The target is a STAS/SEC14 domain-containing protein. The site considered here combines a largely hydrophobic helical surface with neighbouring loops rich in polar and charged residues, and the binder is a nanobody.

Target sequence: MFEKLSESSGNVIGYKAVGKITGADYEKLEPEVEELVKQEGNIRMLLDLEFDSVTAKAMESDLAFGHKFHKNIDKLAIVGDRKWEEWMASMAEKLFAREAKHFHTADINAAWTWLRGN

Starting nanobody: EVQLVESGGGVVQPGRSLRLSCAASGFDYGYAVMHWVRQAPGKGLEWIGNIDLIGDTDYNPSLKSLVTISRDDSTNTLYLQMNSLRAEDTAIYYCARSDLPPRGDDYEFDSWGKGTLVTVSS

Predicted starting complex, target first:
Amino acid sequence: MFEKLSESSGNVIGYKAVGKITGADYEKLEPEVEELVKQEGNIRMLLDLEFDSVTAKAMESDLAFGHKFHKNIDKLAIVGDRKWEEWMASMAEKLFAREAKHFHTADINAAWTWLRGN
Amino acid sequence: EVQLVESGGGVVQPGRSLRLSCAASGFDYGYAVMHWVRQAPGKGLEWIGNIDLIGDTDYNPSLKSLVTISRDDSTNTLYLQMNSLRAEDTAIYYCARSDLPPRGDDYEFDSWGKGTLVTVSS
């Protein structure tokens, strides 16, 4: 599931992905992100990827989420220490956000600083 | 709907090479972990290898020198190149999609093709 992070404020929103990520988890995420975009305009997002696994159906939902919101996400920080987090960040500038960057878990505070900067 | 369709099977002479194809529809191929698996007559399933989202491959050590997995994202097609075929390579060859595991080695397969038969006959 996606847990909203308490550091979220204004046009900056963060989530921690935990456990097994399913397509249903994206159904809960989408309305919250859509509402923030309506309230704040373009947003900046942090994803702390601590999941145990991601179903193949959830990967389809992730791509659909990217297509829906990529013009509305100015910055995307992908946080994690596995090869998949680095891959997702490198793909995200084409699919999910205008600008994307990978951070190791130890550098999550730098990720928040980057998201709030210009 | 997810569909995986293998092709390129048939009768081939020992020592020849063969390339199998797997056409995918209903999902984005570059956003999936794809595998080749085979089943010889009277035997269980044997994992051949996979290719991940960034194009990195991993292989069954017993087959590593004989096979190469590749993909073409522009045609949404997965390939298995097999070299120096032997009679023991006679099998039904399947492509499959798996979940994305965070730690690398306990794949759960969610979609399979119907397979393509390869017969290596002298």

The target's helices contribute residues such as Ala56, Met59, Trp84 and Trp87, while its loops supply Lys20, the stretch from Phe51 to Thr55, Arg82 and Lys83. Numbering is sequential along each chain and follows no antibody scheme. All structures and outcomes here are computed, and none is confirmed by experiment. Every swap is made in the nanobody, and each design is built from and compared with the parent sequence, the best one so far.

## Design 1: Leu53Phe

Leu53Phe puts an aromatic ring in place of an aliphatic side chain in CDR2, the second binding loop. The starting nanobody cannot be placed reliably on the target, so Leu53 has no assignable contacts. With this swap, the binder is expected to bind less tightly. The variant's placement is also uncertain, so contacts cannot explain the result.

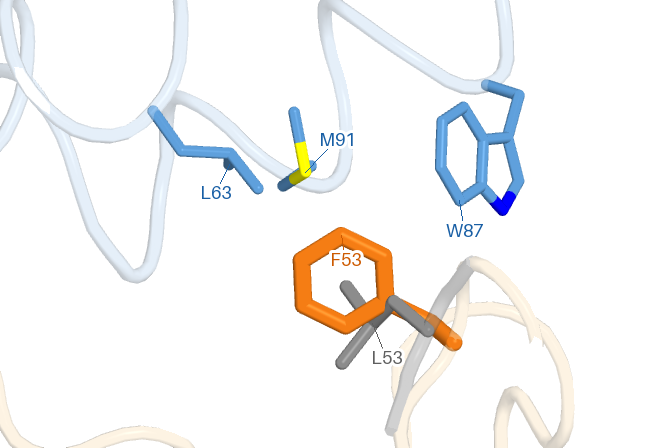
Leu53Phe near target Leu63, Trp87 and Met91, with the old binder overlaid on the new pose, the old side chain gray, the new one orange and target residues blue. In every panel, a dashed line is a polar contact in that particular model; the text follows the consensus of the predictions, so the two can differ.

## Design 2: Gly30Phe + Arg97Ile

Gly30Phe adds a ring to CDR1, and Arg97Ile removes a positive charge from CDR3. Neither original residue has known partners in the unplaced parent. If the binder takes on both swaps, its predicted engagement with the target is impaired. No dependable pose emerges, and the two effects cannot be separated.

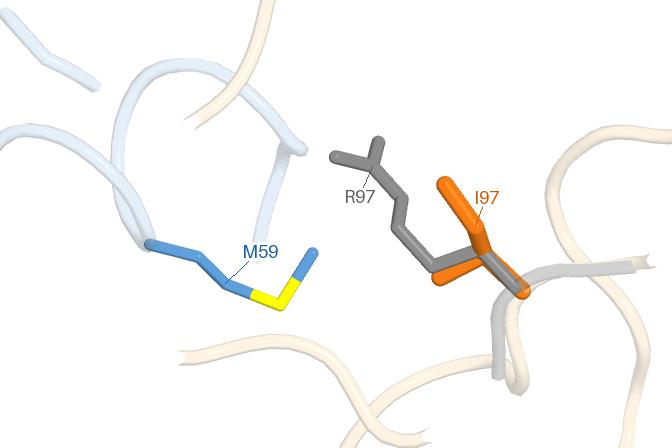
Arg97Ile near target Met59, with the old binder overlaid on the new pose.

## Design 3: Asp110Phe

Asp110Phe exchanges a CDR3 acid, whose contacts are likewise undefined, for a hydrophobic ring. For this variant, we would expect weaker binding than the parent's. Its position on the target is too uncertain to suggest a reason, and the starting nanobody remains the parent sequence.

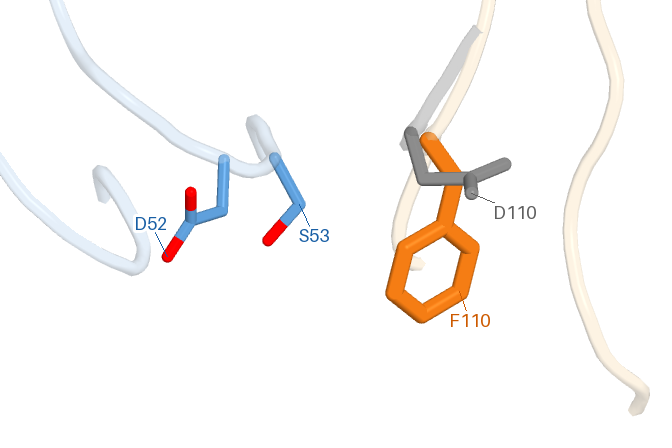
Asp110Phe near target Asp52 and Ser53, with the old binder overlaid on the new pose.

## Design 4: Asp99Gly

Asp99Gly removes the side chain of another CDR3 acid with no assignable partners. The prediction for this swap is enhanced binding. The nanobody now takes a definite pose, with Gly99 grazing target Val54, Thr55, Ala56 and Met59. Glycine probably lets the loop approach a surface that has little room for a side chain and would poorly accommodate a buried charge. Asp99Gly joins the parent sequence.

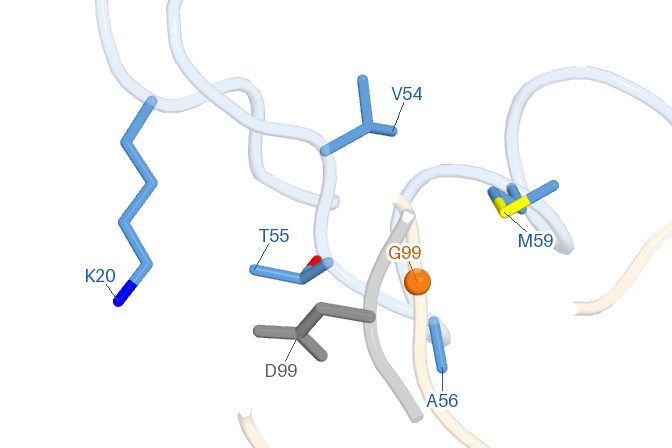
Asp99Gly with target Lys20, Val54, Thr55, Ala56 and Met59.

## Design 5: Ala32Val

Ala32Val enlarges a CDR1 residue that lightly touches target Met59. Modelling places the variant about level with the parent sequence. Valine brushes target Ala56 as well as Met59, while binder Leu53 loses its packing against Met59 and its backbone hydrogen bond to target Trp87. Small gains and losses may cancel, and the parent keeps alanine.

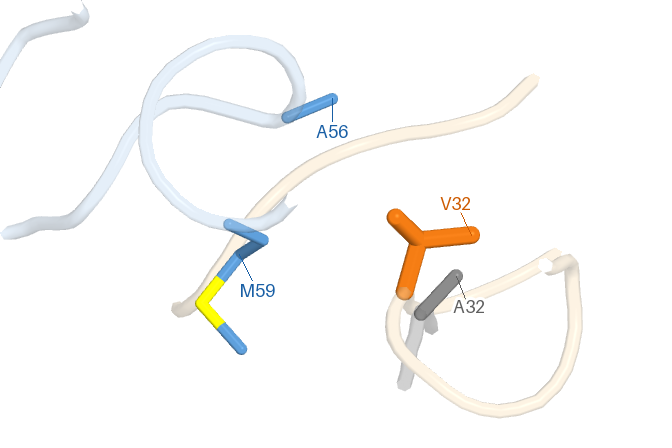
Ala32Val with target Ala56 and Met59.

## Design 6: Asp56Trp + Asp110Met

These swaps replace two acids with hydrophobic residues. In the parent, Asp56 of CDR2 forms a salt bridge with target Lys83, and Asp110 of CDR3 rests against target Ala56. With Asp56Trp + Asp110Met, the binder is expected to bind far less tightly, and its pose becomes unreliable. Losing the salt bridge is a plausible cause, although either swap could be responsible. Neither is kept.

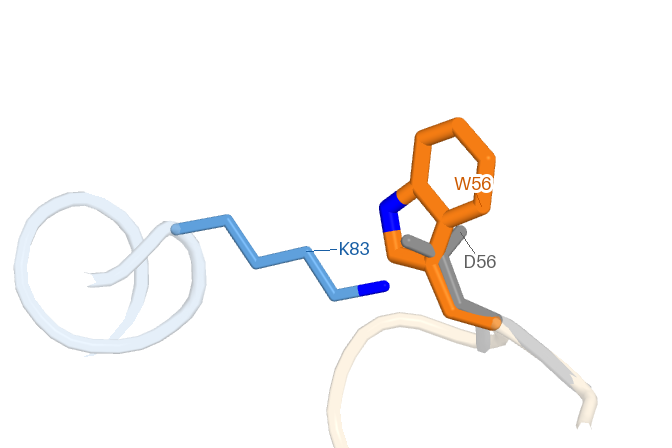
Asp56Trp beside target Lys83, overlaid on the parent's pose.

## Design 7: Pro102Phe + Tyr107Asp

Both swaps lie in CDR3, where Pro102 packs against target Ser53 and Tyr107 has no consistent target partner. If the binder takes on Pro102Phe + Tyr107Asp, its engagement is predicted to be greatly impaired. The variant has no trustworthy placement and is set aside. Phenylalanine might crowd the target loop, or the tyrosine might be needed to support the shape of CDR3.

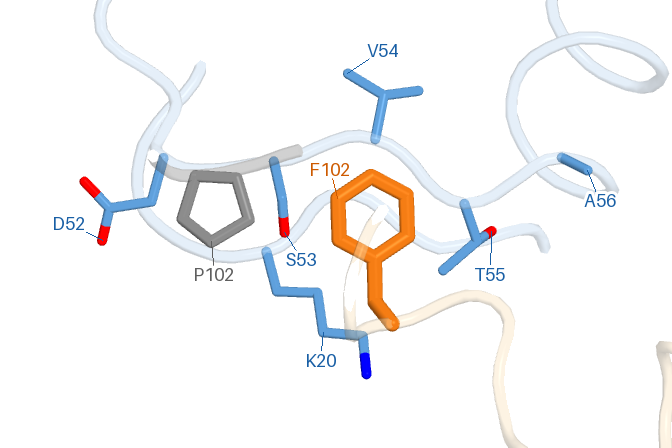
Pro102Phe overlaid on the parent's pose, with target Lys20 and Asp52 through Ala56.

## Design 8: Pro102Thr

Pro102Thr replaces the same proline, which lies against target Ser53, with a small polar residue. For this variant, we would expect stronger binding than the parent's. Thr102 only skims target Asp52 and Ser53. Elsewhere, binder Arg103 gains packing against target Arg82, and binder Leu53 loses its backbone hydrogen bond to target Trp87.

Removing the proline ring may let CDR3 settle differently, while a neutral hydroxyl probably suits these polar surroundings. The parent sequence now carries Asp99Gly + Pro102Thr.

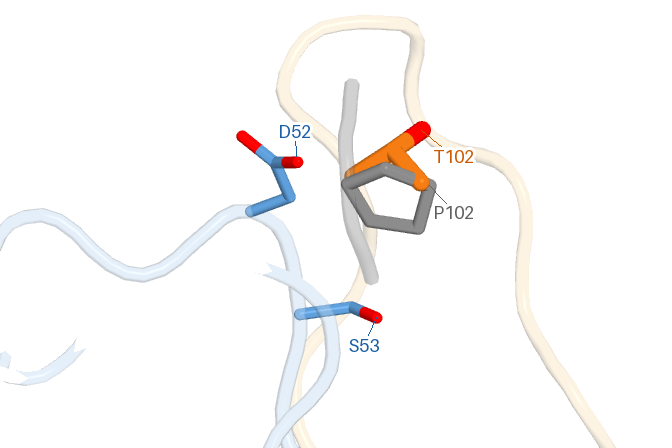
Pro102Thr with target Asp52 and Ser53.

## Design 9: Ile54Tyr

Ile54Tyr alters a CDR2 residue nestled against target Lys83, Trp84 and Trp87. The prediction is greatly reduced binding, with no reliable pose. Compact isoleucine probably fits against the tryptophans in a way that a longer ring with a polar tip cannot. Ile54 stays.

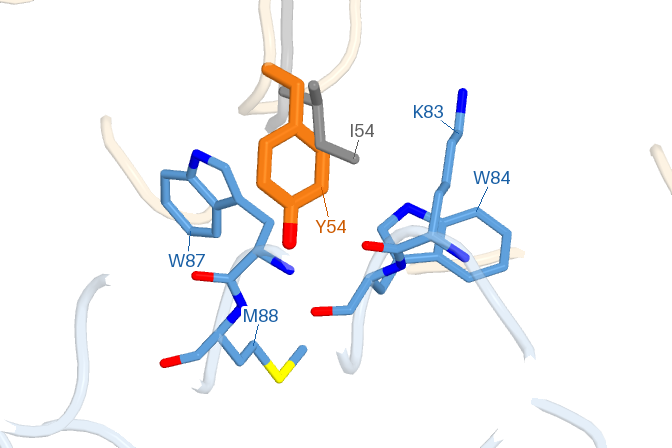
Ile54Tyr overlaid on the parent's pose, with target Lys83, Trp84, Trp87 and Met88.

## Design 10: Arg103Gly

Arg103Gly removes a CDR3 side chain that packs against target Arg82, a contact that brings two positive charges close together. The computed ranking puts the variant below the parent sequence.

Gly103 makes no lasting target contact. Binder Thr102 gains packing against target Asp52 and Ser53, but binder Ile54 loses its packing against target Trp84. The arginine's contact may be worth more than the repulsion costs, or glycine may leave the loop too flexible. Arg103 is retained.

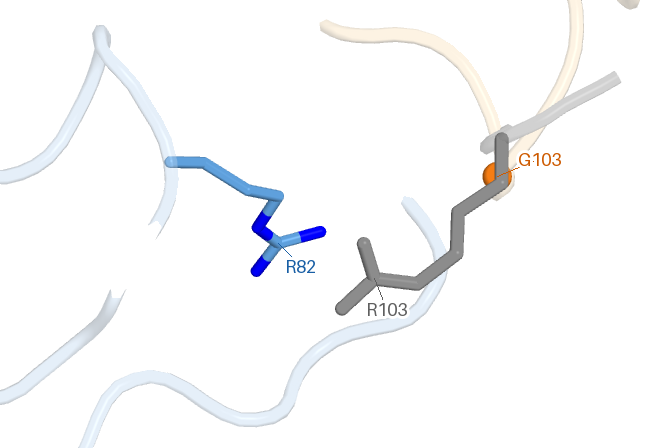
Arg103Gly with target Arg82.

## Design 11: Gly99Tyr

Gly99Tyr introduces a large ring where CDR3 passes lightly over target Val54, Thr55, Ala56 and Met59. With this swap, the binder is expected to bind far less tightly, and it can no longer be placed with confidence. Both aspartate and tyrosine fare worse than glycine, which suggests that space or backbone geometry limits this position. Gly99 stays.

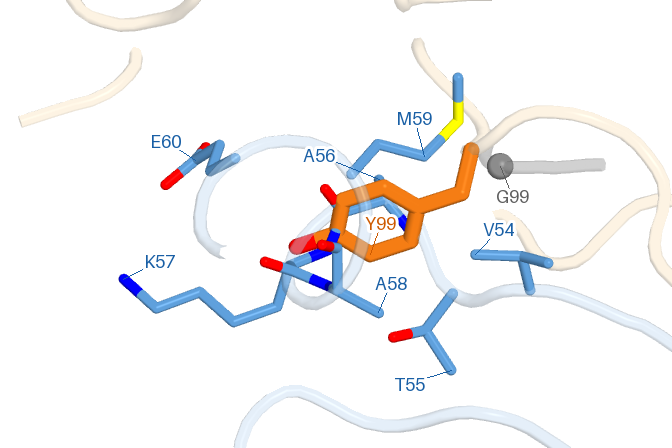
Gly99Tyr overlaid on the parent's pose, with target Val54 through Glu60.

## Design 12: Thr102Glu

Thr102Glu places an acid at the CDR3 position that skims target Asp52 and Ser53. If the binder takes on this swap, its modelled engagement is impaired. Glu102 packs against target Asp52, bringing like charges together, and repulsion probably contributes to the decline. Binder Leu53 and Ile54 also lose packing against target Trp84, as does binder Arg103 against target Arg82. The swap is dropped.

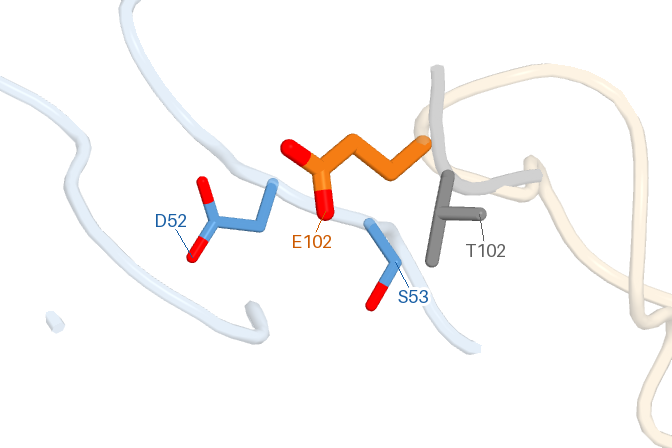
Thr102Glu with target Asp52 and Ser53.

## Design 13: Thr102Val

Thr102Val keeps the branched shape of the residue beside target Asp52 and Ser53 but trades its hydroxyl for a methyl group. For this variant, we would expect weaker binding than the parent's.

Val102 packs against target Asp52, and their backbones form a hydrogen bond. However, packing is lost between binder Ile54 and target Trp84, and between binder Arg103 and target Arg82. Since valine and threonine are similar in size, the comparison suggests that the hydroxyl matters. Thr102 stays.

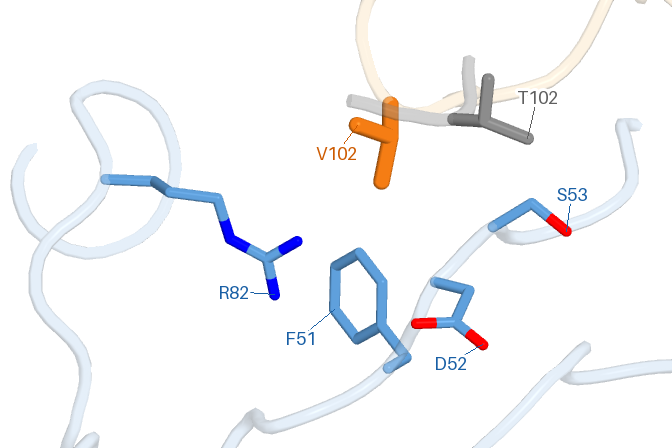
Thr102Val with target Phe51, Asp52, Ser53 and Arg82.

## Design 14: Leu53Tyr

Leu53Tyr puts a hydroxyl-bearing ring where the CDR2 leucine lies against target Trp84 and Trp87. The prediction is sharply reduced binding. The variant's pose is too uncertain to assign contacts, but one possibility is that the hydroxyl is costly to bury against this hydrophobic patch. The parent is unchanged.

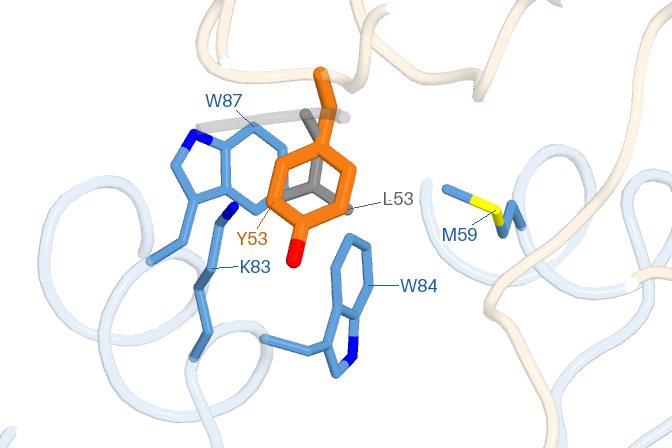
Leu53Tyr with target Met59, Lys83, Trp84 and Trp87.

## Design 15: Ser98Lys

Ser98Lys gives a long, positive side chain to a CDR3 position in slight contact with target Ala56. Modelling places the variant far below the parent sequence, without a dependable pose. Like its neighbour Gly99, Ser98 probably occupies a tight space, where lysine's bulk and charge would be hard to accommodate. Serine is kept.

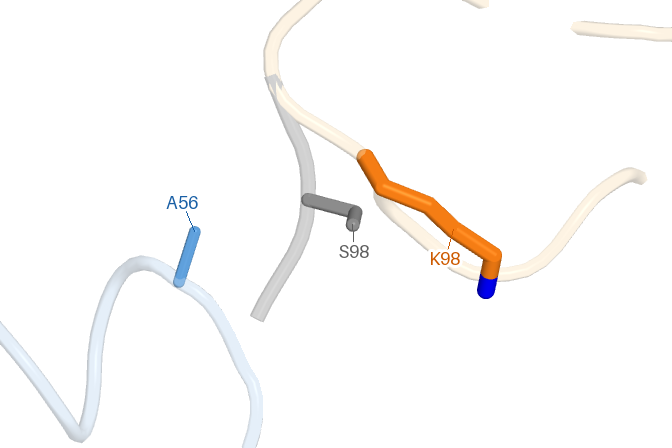
Ser98Lys beside target Ala56, overlaid on the parent's pose.

## Design 16: Asp52Gly

Asp52Gly removes the side chain of the binder's own Asp52, in CDR2, which forms a salt bridge with target Lys83. With this swap, the binder is expected to bind less tightly.

Gly52 merely brushes target Trp87. Binder Leu53 and Ile54 lose packing against target Trp84 and Lys83, respectively, and binder Tyr31 shifts from target Trp87 to Met88, Leu95 and Phe96. The salt bridge appears to help hold the nanobody in register, and the parent retains it.

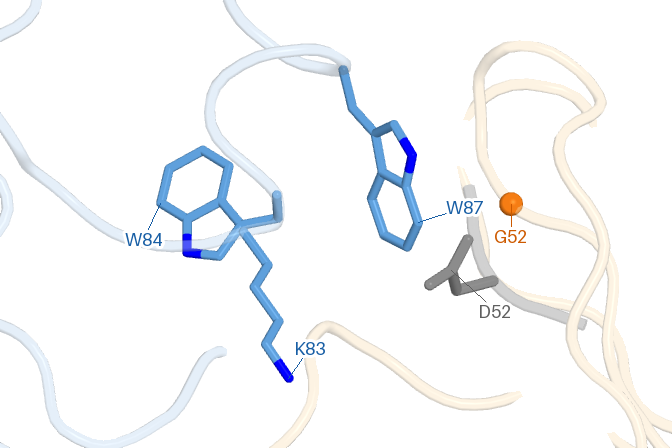
Asp52Gly with target Lys83, Trp84 and Trp87.

## Design 17: Leu53Phe + Pro101Val

In the parent, Leu53 of CDR2 packs against target Trp84 and Trp87, while Pro101 of CDR3 grazes target Asp52, Ser53, Arg82 and Trp84. If the binder takes on Leu53Phe + Pro101Val, its engagement is predicted to be enhanced, and both swaps are kept.

Phe53 packs against both tryptophans and target Met59, while Val101 makes only light contacts. Binder Asp52 gains a hydrogen bond to target Trp84, and binder Thr102 gains packing against target Phe51 and a backbone hydrogen bond with target Asp52. Binder Leu100 and Arg103 lose packing against target Met59 and Arg82, respectively.

Phenylalanine may cover the hydrophobic patch without tyrosine's hydroxyl, and valine may free CDR3 to pair with the target backbone, but neither swap can be credited alone. Leu53Phe is unfavourable in the starting nanobody, so any benefit from it would seem to depend on the changes in CDR3.

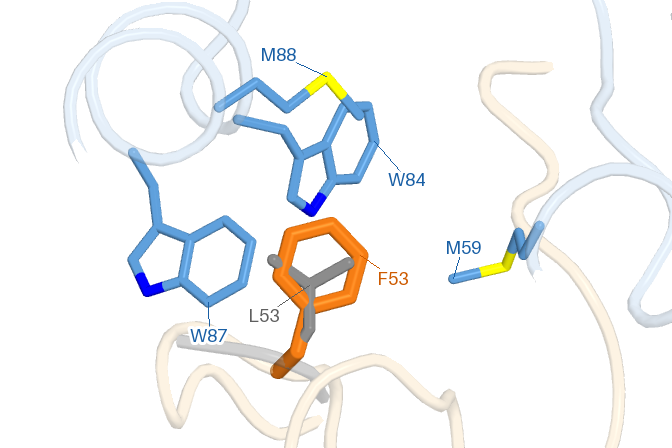
Leu53Phe with target Met59, Trp84, Trp87 and Met88.

## What the target asks of a binder

The best design overall is Design 17, carrying Leu53Phe + Asp99Gly + Pro101Val + Pro102Thr. It is predicted to bind far better than the start, and its interface is modelled with moderate confidence.

Final nanobody: EVQLVESGGGVVQPGRSLRLSCAASGFDYGYAVMHWVRQAPGKGLEWIGNIDFIGDTDYNPSLKSLVTISRDDSTNTLYLQMNSLRAEDTAIYYCARSGLVTRGDDYEFDSWGKGTLVTVSS

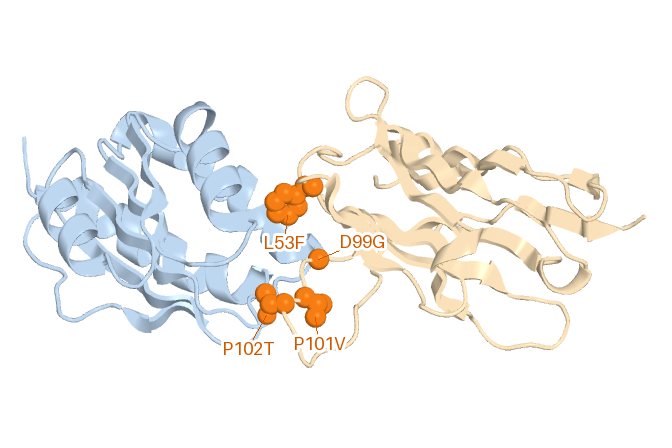
The whole final complex, with the target pale blue, the binder pale orange and side chains that differ from the start as orange spheres.

In CDR2, the predictions favour hydrophobic residues flanked by acids. Binder Phe53 and Ile54 cover target Trp84 and Trp87, while binder Asp52 and Asp56 form salt bridges with target Lys83.

In CDR3, they favour small residues near target Ala56, with serine at 98 and glycine at 99. Binder Leu100 and Thr102 both pack against target Phe51 and Trp84, and their backbones hydrogen-bond to those of target Val54 and Asp52, respectively. Small, neutral, polar threonine is the best residue tried at 102.

Other modelled contacts complete the interface, although no single swap tests them. Binder Tyr31 lies across target Met59, Leu63, Trp87 and Met91 and hydrogen-bonds to Asp62, and binder Asp28 rests against target Leu63. Binder Arg97 forms a salt bridge with target Glu60, as does binder Glu108 with target Lys20.

The predictions argue against tyrosine at binder positions 53 and 54, bulky or charged residues at 98 and 99, an acid or valine at 102, and removal of the side chain at 52 or 103. Overall, they favour a binder that covers the tryptophans with nonpolar side chains, meets Lys83 with acids and leaves CDR3 room to lie along the target backbone.